# Mutations in a minibinder against a Streptomyces anti-sigma factor antagonist

The target was an anti-sigma factor antagonist from Streptomyces, possibly a single domain of it.

Target sequence: MGAMMRHPTYDIRERTVNDNTVIELSGELDLMASTELVACLDAVCEAVPSRLVLDLRRVTFLDCSGLALLCRIRNRLAGGRGQLLLVLDDTRHRRLLRLTGLSDTFDIVTDVATALTRTSPPGRSDTSADGGI

Starting binder sequence: MSNEIKFKSPENLREFLRELARQYKGRGKPGRLRLWLDGKEYIMDINRESVKKLDEKLEKVKNPEPPIELIPPR

Computed backbone of the complex, before any changes:
């Protein structure tokens, strides 16, 4: 009885990789999940030093409240408090972002390895640690 | 915050609602939403039939209005 995917319908895991905070969300990002996750994700945003990678590849359901949650996270990191990268490869979820005008407001990649190697958006090609492409 | 969702056209709103309906059907749970069309409020179930009925109203809409609010199911 250790499976969390039955119910409740979502899960969140946090880990650190190369000084990046990686948050993996899984399951259904509906009204309930989004409401319950706000406090946790606010705390994550306050604690993230420079880069948050939000891995959405295991999300199975995404609606307006889930999209609003993503916008909240982006806005909390705005003003130089951190960079947000979304890992999202599901074509239906990427389509939801396009239809709502949000595709251009996020830095979106299709796998975590790419997110961890992407340089900060200041337009510099050099990285201090290893942003190797 | 939640008002950052924007629809360029009634067609974008329609396609968004169709995708939502597909997702709600796929997980098998009901959903309801509130939206505004030319200042008039509509509350609808999130399903294919309700989106089809909205298509007729969208043909008359001048300006699709965000935001869309999700409402708990009854």
């Amino acid at each position: 009885m250790g499976a969390m995917m039955r119910h409740p319908t979502y899960d969140i895991r946090e880990r650190t990789v190369n000084d990046n905070t990686v948050i993996e969300l899984s399951g259904e990002l509906d009204l309930m999940a989004s409401t319950e996750l706000v406090a946790c994700l606010d705390a994550v945003c306050e604690a993230v030093p420079s880069r948050l990678v939000l891995d959405l590849r295991r999300v199975t359901f995404l609606d307006c409240s889930g999209l609003a949650l993503l916008c909240r996270i982006r806005n909390r990191l705005a003003g130089g408090r951190g960079q947000l990268l979304l890992v999202l490869d599901d074509t239906r979820h990427r389509r939801l972002l396009r239809l709502t005008g949000l595709s251009d407001t996020f830095d979106i990649v299709t796998d975590v390895a790419t997110a961890l190697t992407r340089t900060s958006p200041p337009g510099r090609s050099d990285t201090s640690a290893d942003g190797g492409i | 915050m939640s008002n950052e969702i924007k629809f360029k056209s009634p067609e974008n709103l329609r396609e968004f609602l169709r995708e939502l309906a597909r997702q709600y059907k796929g997980r098998g749970k009901p959903g309801r939403l509130r939206l505004w069309l030319d200042g008039k409020e509509y509350i609808m179930d999130i399903n294919r039939e309700s989106v089809k009925k909205l298509d007729e109203k969208l043909e008359k809409v001048k300006n699709p209005e965000p935001p869309i609010e999700l409402i708990p199911p009854r």

All structures and changes in binding were computed predictions, not laboratory measurements.

## L70R

With L70R, the binder was predicted to bind better. L70, on its fourth strand, had rested against target D63 and C64. The arginine formed salt bridges with target E28 and D30, contacted F61 and made a backbone hydrogen bond with D63. A positive charge probably suited these acidic loops, although binder Y24 lost its hydrogen bond to target D63. This mutant became the working design.

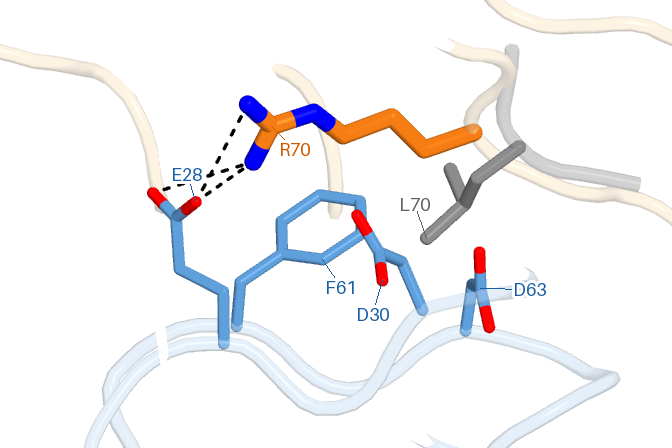
L70R near target E28, D30, F61 and D63, with the old binder overlaid on the new pose (old side chain gray, new orange, target residues blue). These views use one predicted model apiece and draw its polar contacts as dashes; the text goes by what most predictions agree on, which may be fewer bonds.

## R22E, G26E, R27K and R70M

After R22E, G26E, R27K and R70M, affinity was expected to increase. On the binder's first helix, E22 removed a positive charge near target R95, E26 gained a salt bridge to target R92, and K27 engaged target E28, T60 and F61. M70 exchanged the arginine's salt bridges for packing against target D63, C64 and S65. Better charge matching along the helix may have helped, but no mutation was isolated. All four were carried forward.

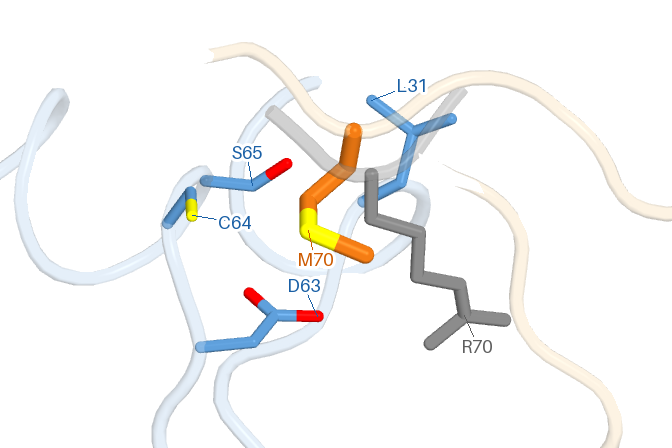
R70M near target L31, D63, C64 and S65, with the old binder overlaid on the new pose.

## Q23Y, I68L and P72M

With Q23Y, I68L and P72M, the modelled complex seemed far more loosely bound. Q23, on the first helix, had hydrogen-bonded to target H93 and the backbone of L62. Tyrosine kept only the H93 bond, while adding packing against target H93 and L96. Binder residues 68 and 72 still touched target C64 and L31, respectively. These modest changes did not clearly explain so large a drop, and the mutant was discarded.

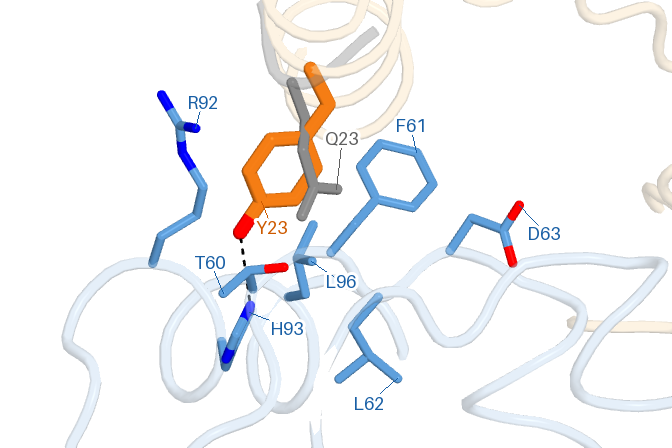
Q23Y beside target F61, L62, R92, H93 and L96.

## E4R, Q23A and Y24F

As for E4R, Q23A and Y24F, the binder ended up with much worse predicted binding. Its loop residue 4 lost contact with target C71 and N75. A23 still touched target F61 but made neither of glutamine's hydrogen bonds, and F24 lacked the hydroxyl that had bonded to target D63. The combined loss of polar contacts was a plausible cause. None of the three was kept.

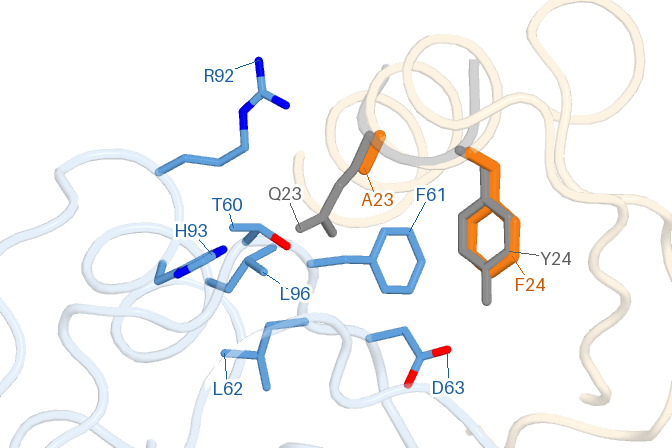
Q23A and Y24F beside target F61, L62, D63 and H93.

## E19I

Following E19I, predicted affinity stayed about level. E19, on the first helix, had formed a salt bridge with target R95 and touched L96, whereas isoleucine lay against target R92, R95 and L96. Nonpolar contact with the long arginine side chains may have offset the lost charge pair. The working design retained E19.

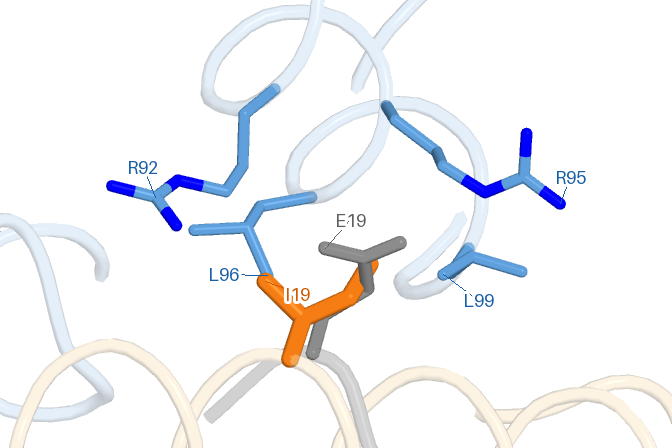
E19I facing target R92, R95, L96 and L99.

## E19M, Q23M, I68D and M70R

With E19M, Q23M, I68D and M70R, the complex was predicted to be much looser. The binder could not be placed reliably, so its new contacts were unknown. The mutations removed polar partners of target R95, L62 and H93 and put charges where binder I68 and M70 had covered target C64. Either change could have been costly, and the mutant was dropped.

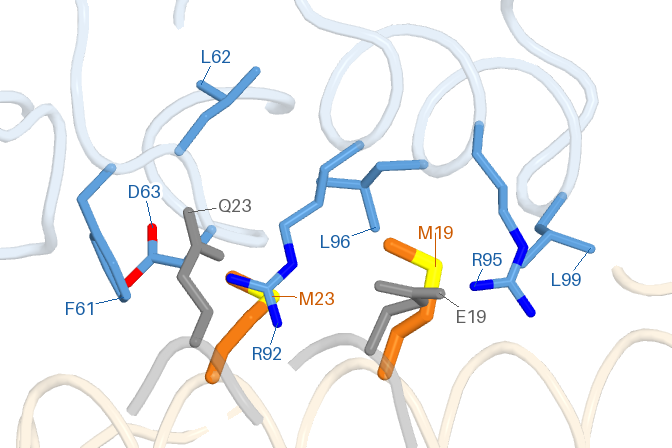
Q23M and E19M with target F61, L62, D63, R92, R95 and L96.

## Q23F, Y24W, K27S and P72A

Given Q23F, Y24W, K27S and P72A, the binder was expected to bind far worse. No trustworthy arrangement of the complex emerged. Binder Q23, Y24 and K27 had all leaned on target F61 while making polar contacts nearby, so larger rings and a short serine may have disrupted that cluster. The working design was unchanged.

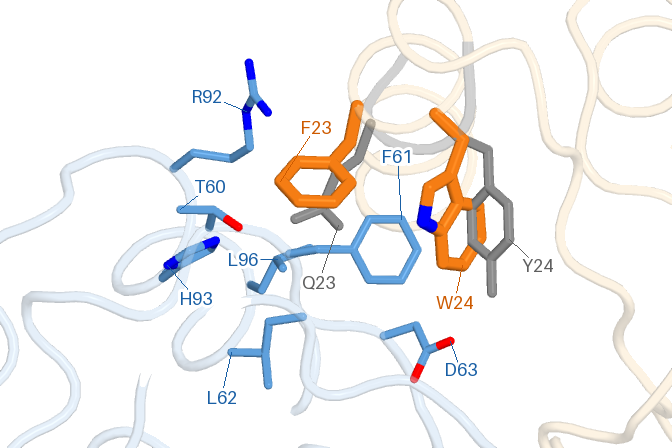
Q23F and Y24W overlaid on the earlier design's pose, near target T60, F61, L62, D63 and H93.

## I5K

In the case of I5K, affinity was predicted to decrease. I5, on the first strand, had nestled against target C64, L67 and T100. Lysine kept the latter two contacts and reached target L102, but lost C64. This largely nonpolar patch probably suited a branched hydrocarbon better than a flexible, charged side chain. I5 was retained.

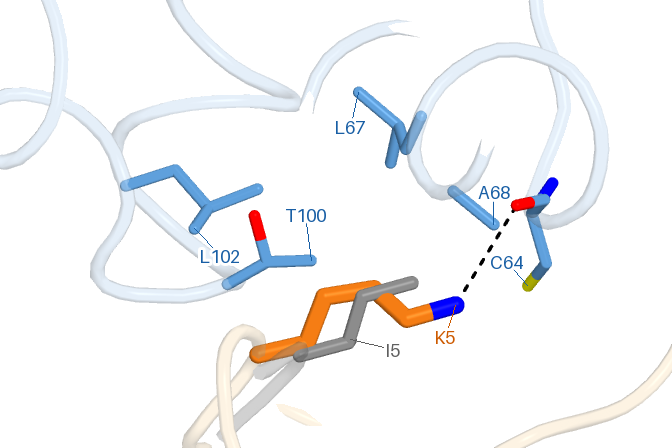
I5K among target C64, L67, A68, T100 and L102.

## E41P

With E41P, the modelled complex seemed about as tightly bound as before. This position on the binder's third strand made no lasting contact with the target as either glutamate or proline, consistent with the outcome. The mutation was not adopted.

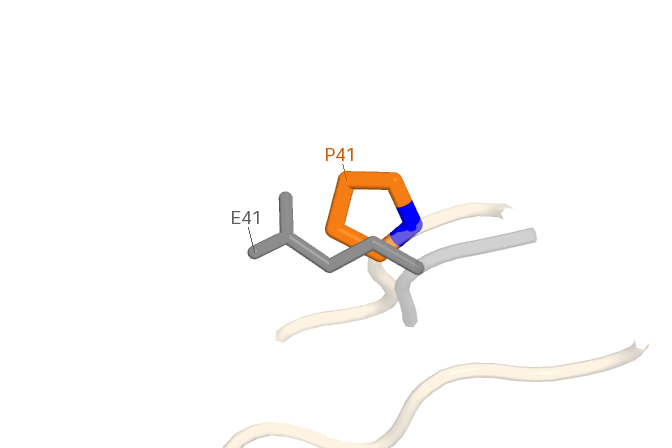
E41P, with no target residue near enough to be drawn.

## F16V, Q23M, K25E and P30R

As for F16V, Q23M, K25E and P30R, predicted binding ended up much the same. On the first helix, V16 kept contact with target L99 and T100 but no longer reached C64, L67 or L96. M23 lay against target F61, D63 and R92 without hydrogen bonds, suggesting that glutamine's bonds were dispensable in this setting. Binder residues 25 and 30 had no stable target contacts before or after. The mutant was set aside.

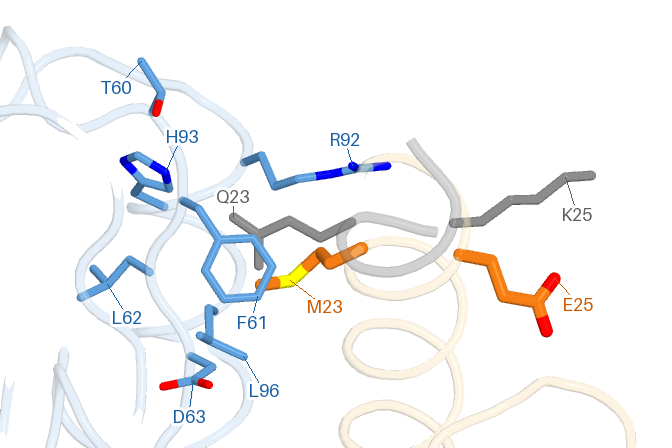
Q23M and K25E with target F61, L62, D63, R92 and H93.

## K6P, Q23Y and K29V

After K6P, Q23Y and K29V, computed affinity fell sharply. Proline, which has no backbone NH, lost the backbone hydrogen bond between binder residue 6 and target T100. Y23 again failed to bond to target L62, and V29 gave up the loop lysine's salt bridges to target E28 and D30. Their separate effects could not be resolved, and none was carried forward.

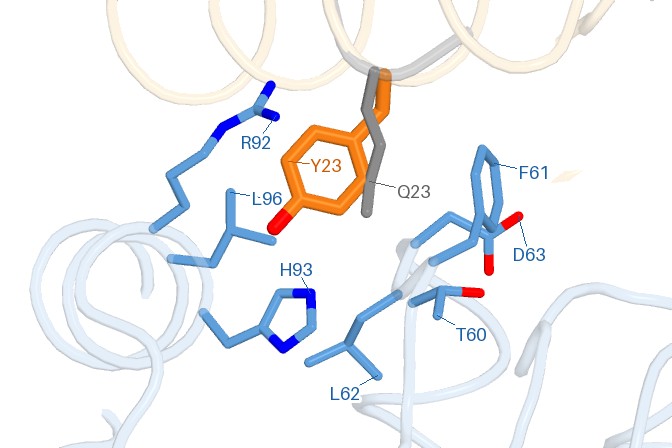
Q23Y with target F61, L62, R92, H93 and L96.

## E19Q

With E19Q, the complex was predicted to hold about as tightly. Glutamine replaced the salt bridge to target R95 with hydrogen bonds to R95 and the R92 backbone, and still touched L96. Together with E19I, this suggested that binder position 19 did not need a negative charge. The working design again kept E19.

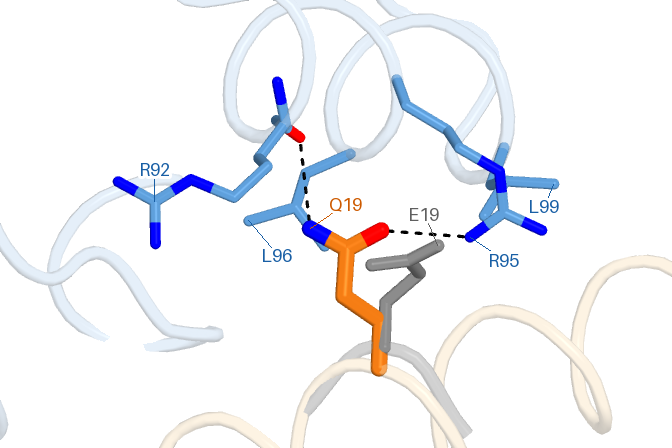
E19Q facing target R92, R95, L96 and L99.

## K6R, E19K, Y24R and M70A

Carrying K6R, E19K, Y24R and M70A, the binder was predicted to bind far worse. It also docked differently: R6 moved to target F61 and C64, K19 to target A68, C71 and R72, and A70 to target L99, while R24 found no stable partner. Repulsion between K19 and the target's arginines, along with lost packing at binder positions 24 and 70, may have disfavored the original pose. The mutant was discarded.

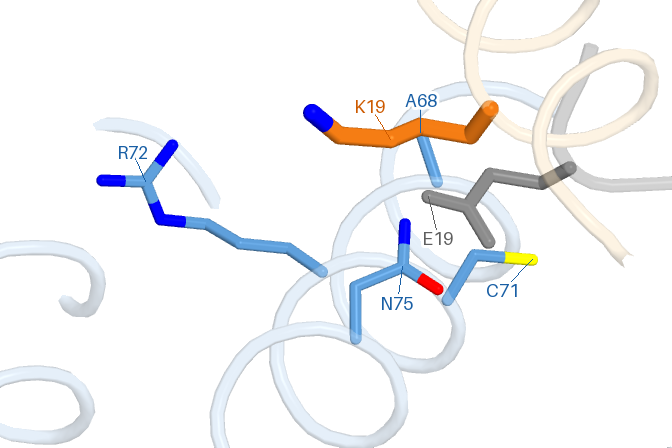
E19K near target A68, C71, R72 and N75, with the old binder overlaid on the new pose.

## Y24F, K27I and I71H

Following Y24F, K27I and I71H, affinity was expected to drop steeply. The pose was too uncertain to assign contacts. The binder lost the hydroxyl that had bonded to target D63 and the charge that had paired with target E28, which may have weakened its hold on the acidic loops. Its loop residue I71 had only grazed target L31. The working design stood.

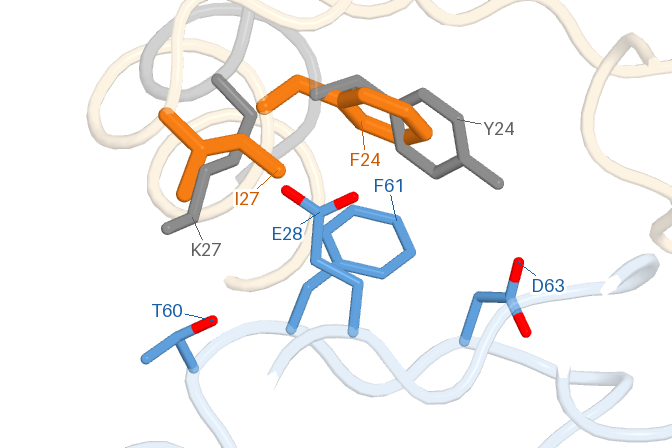
K27I and Y24F with target E28, T60, F61 and D63.

## F7V, P66V and P67T

With F7V, P66V and P67T, the modelled complex seemed more tightly bound. V7, on the first strand, kept contact with target T100 but not L99, and fourth-strand residues 66 and 67 still made no lasting target contact. Binder N3 and I5 gained contacts with target S65 and A68, respectively, while E4 lost its contacts and K6 its backbone bond. The contacts did not readily explain the gain, though replacing two prolines may have let the strands settle differently. All three mutations entered the working design.

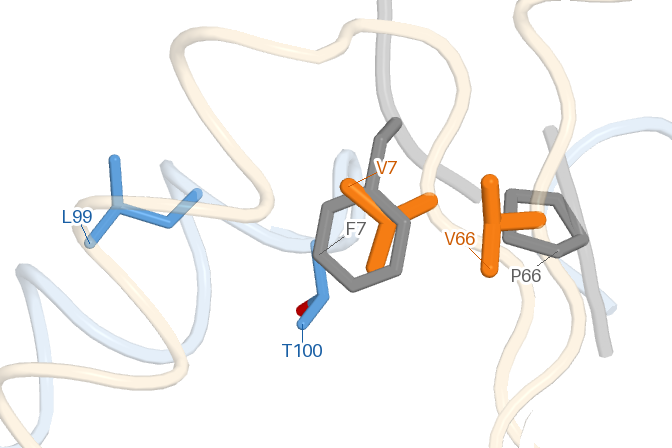
F7V and P66V, with target L99 and T100.

## F16V

As for F16V alone, the binder was predicted to bind about as well as before. Phenylalanine had spanned target C64, L67, L96, L99 and T100, whereas valine reached only L96 and L99. Binder E19 lost its salt bridge to target R95, but binder N12 gained a hydrogen bond to the backbone of target L99, perhaps compensating. F16 was retained.

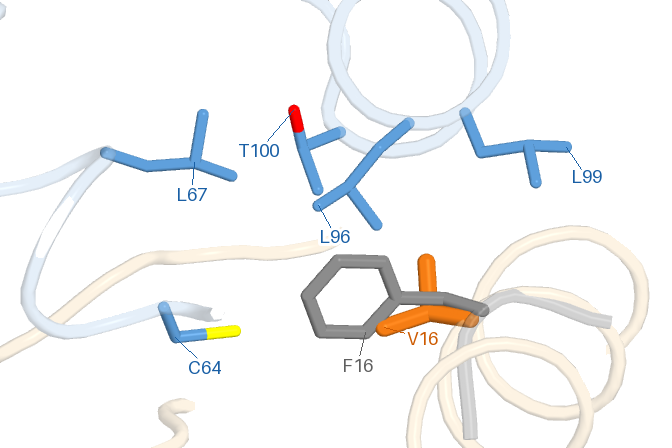
F16V among target C64, L67, L96, L99 and T100.

## Final design

The best design carried F7V, R22E, G26E, R27K, P66V, P67T and L70M, the last by way of arginine. It was predicted to bind far better than the starting binder, with a confidently modelled interface.

Final binder sequence: MSNEIKVKSPENLREFLRELAEQYKEKGKPGRLRLWLDGKEYIMDINRESVKKLDEKLEKVKNPEVTIEMIPPR

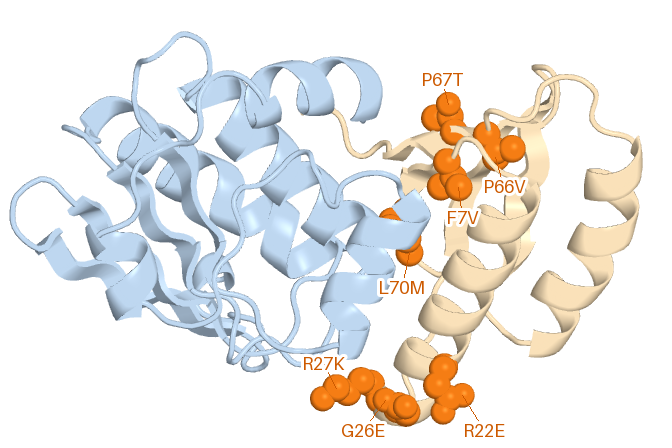
The final complex, with the target pale blue, the binder pale orange and side chains that differ from the start as orange spheres.

## What the predictions favored

The predictions favored a nonpolar center flanked by matched charges. Binder I5, V7, F16, I68 and M70 covered the target surface around C64, L67, L96, L99 and T100. Lysine at position 5 was unfavorable, whereas position 16 accepted the smaller valine. At position 70, arginine improved on leucine, and methionine was adopted only as part of a group.

On one flank, binder K27 met target E28, and binder K29 met both E28 and D30. On the other, binder E15, E19 and E26 faced target R92 and R95, although position 19 also accepted isoleucine or glutamine.

Around target F61 and D63, the safest binder residues were Q23 and Y24. Every mutant that replaced Y24, or put an aromatic residue or alanine at 23, fared far worse, though always alongside other mutations. Methionine at 23 was tolerated in one of two combinations. The predictions thus argued against a charge at position 5 and, less directly, against stripping several polar contacts from positions 23, 24, 27 and 29 or facing the target's arginines with positive side chains.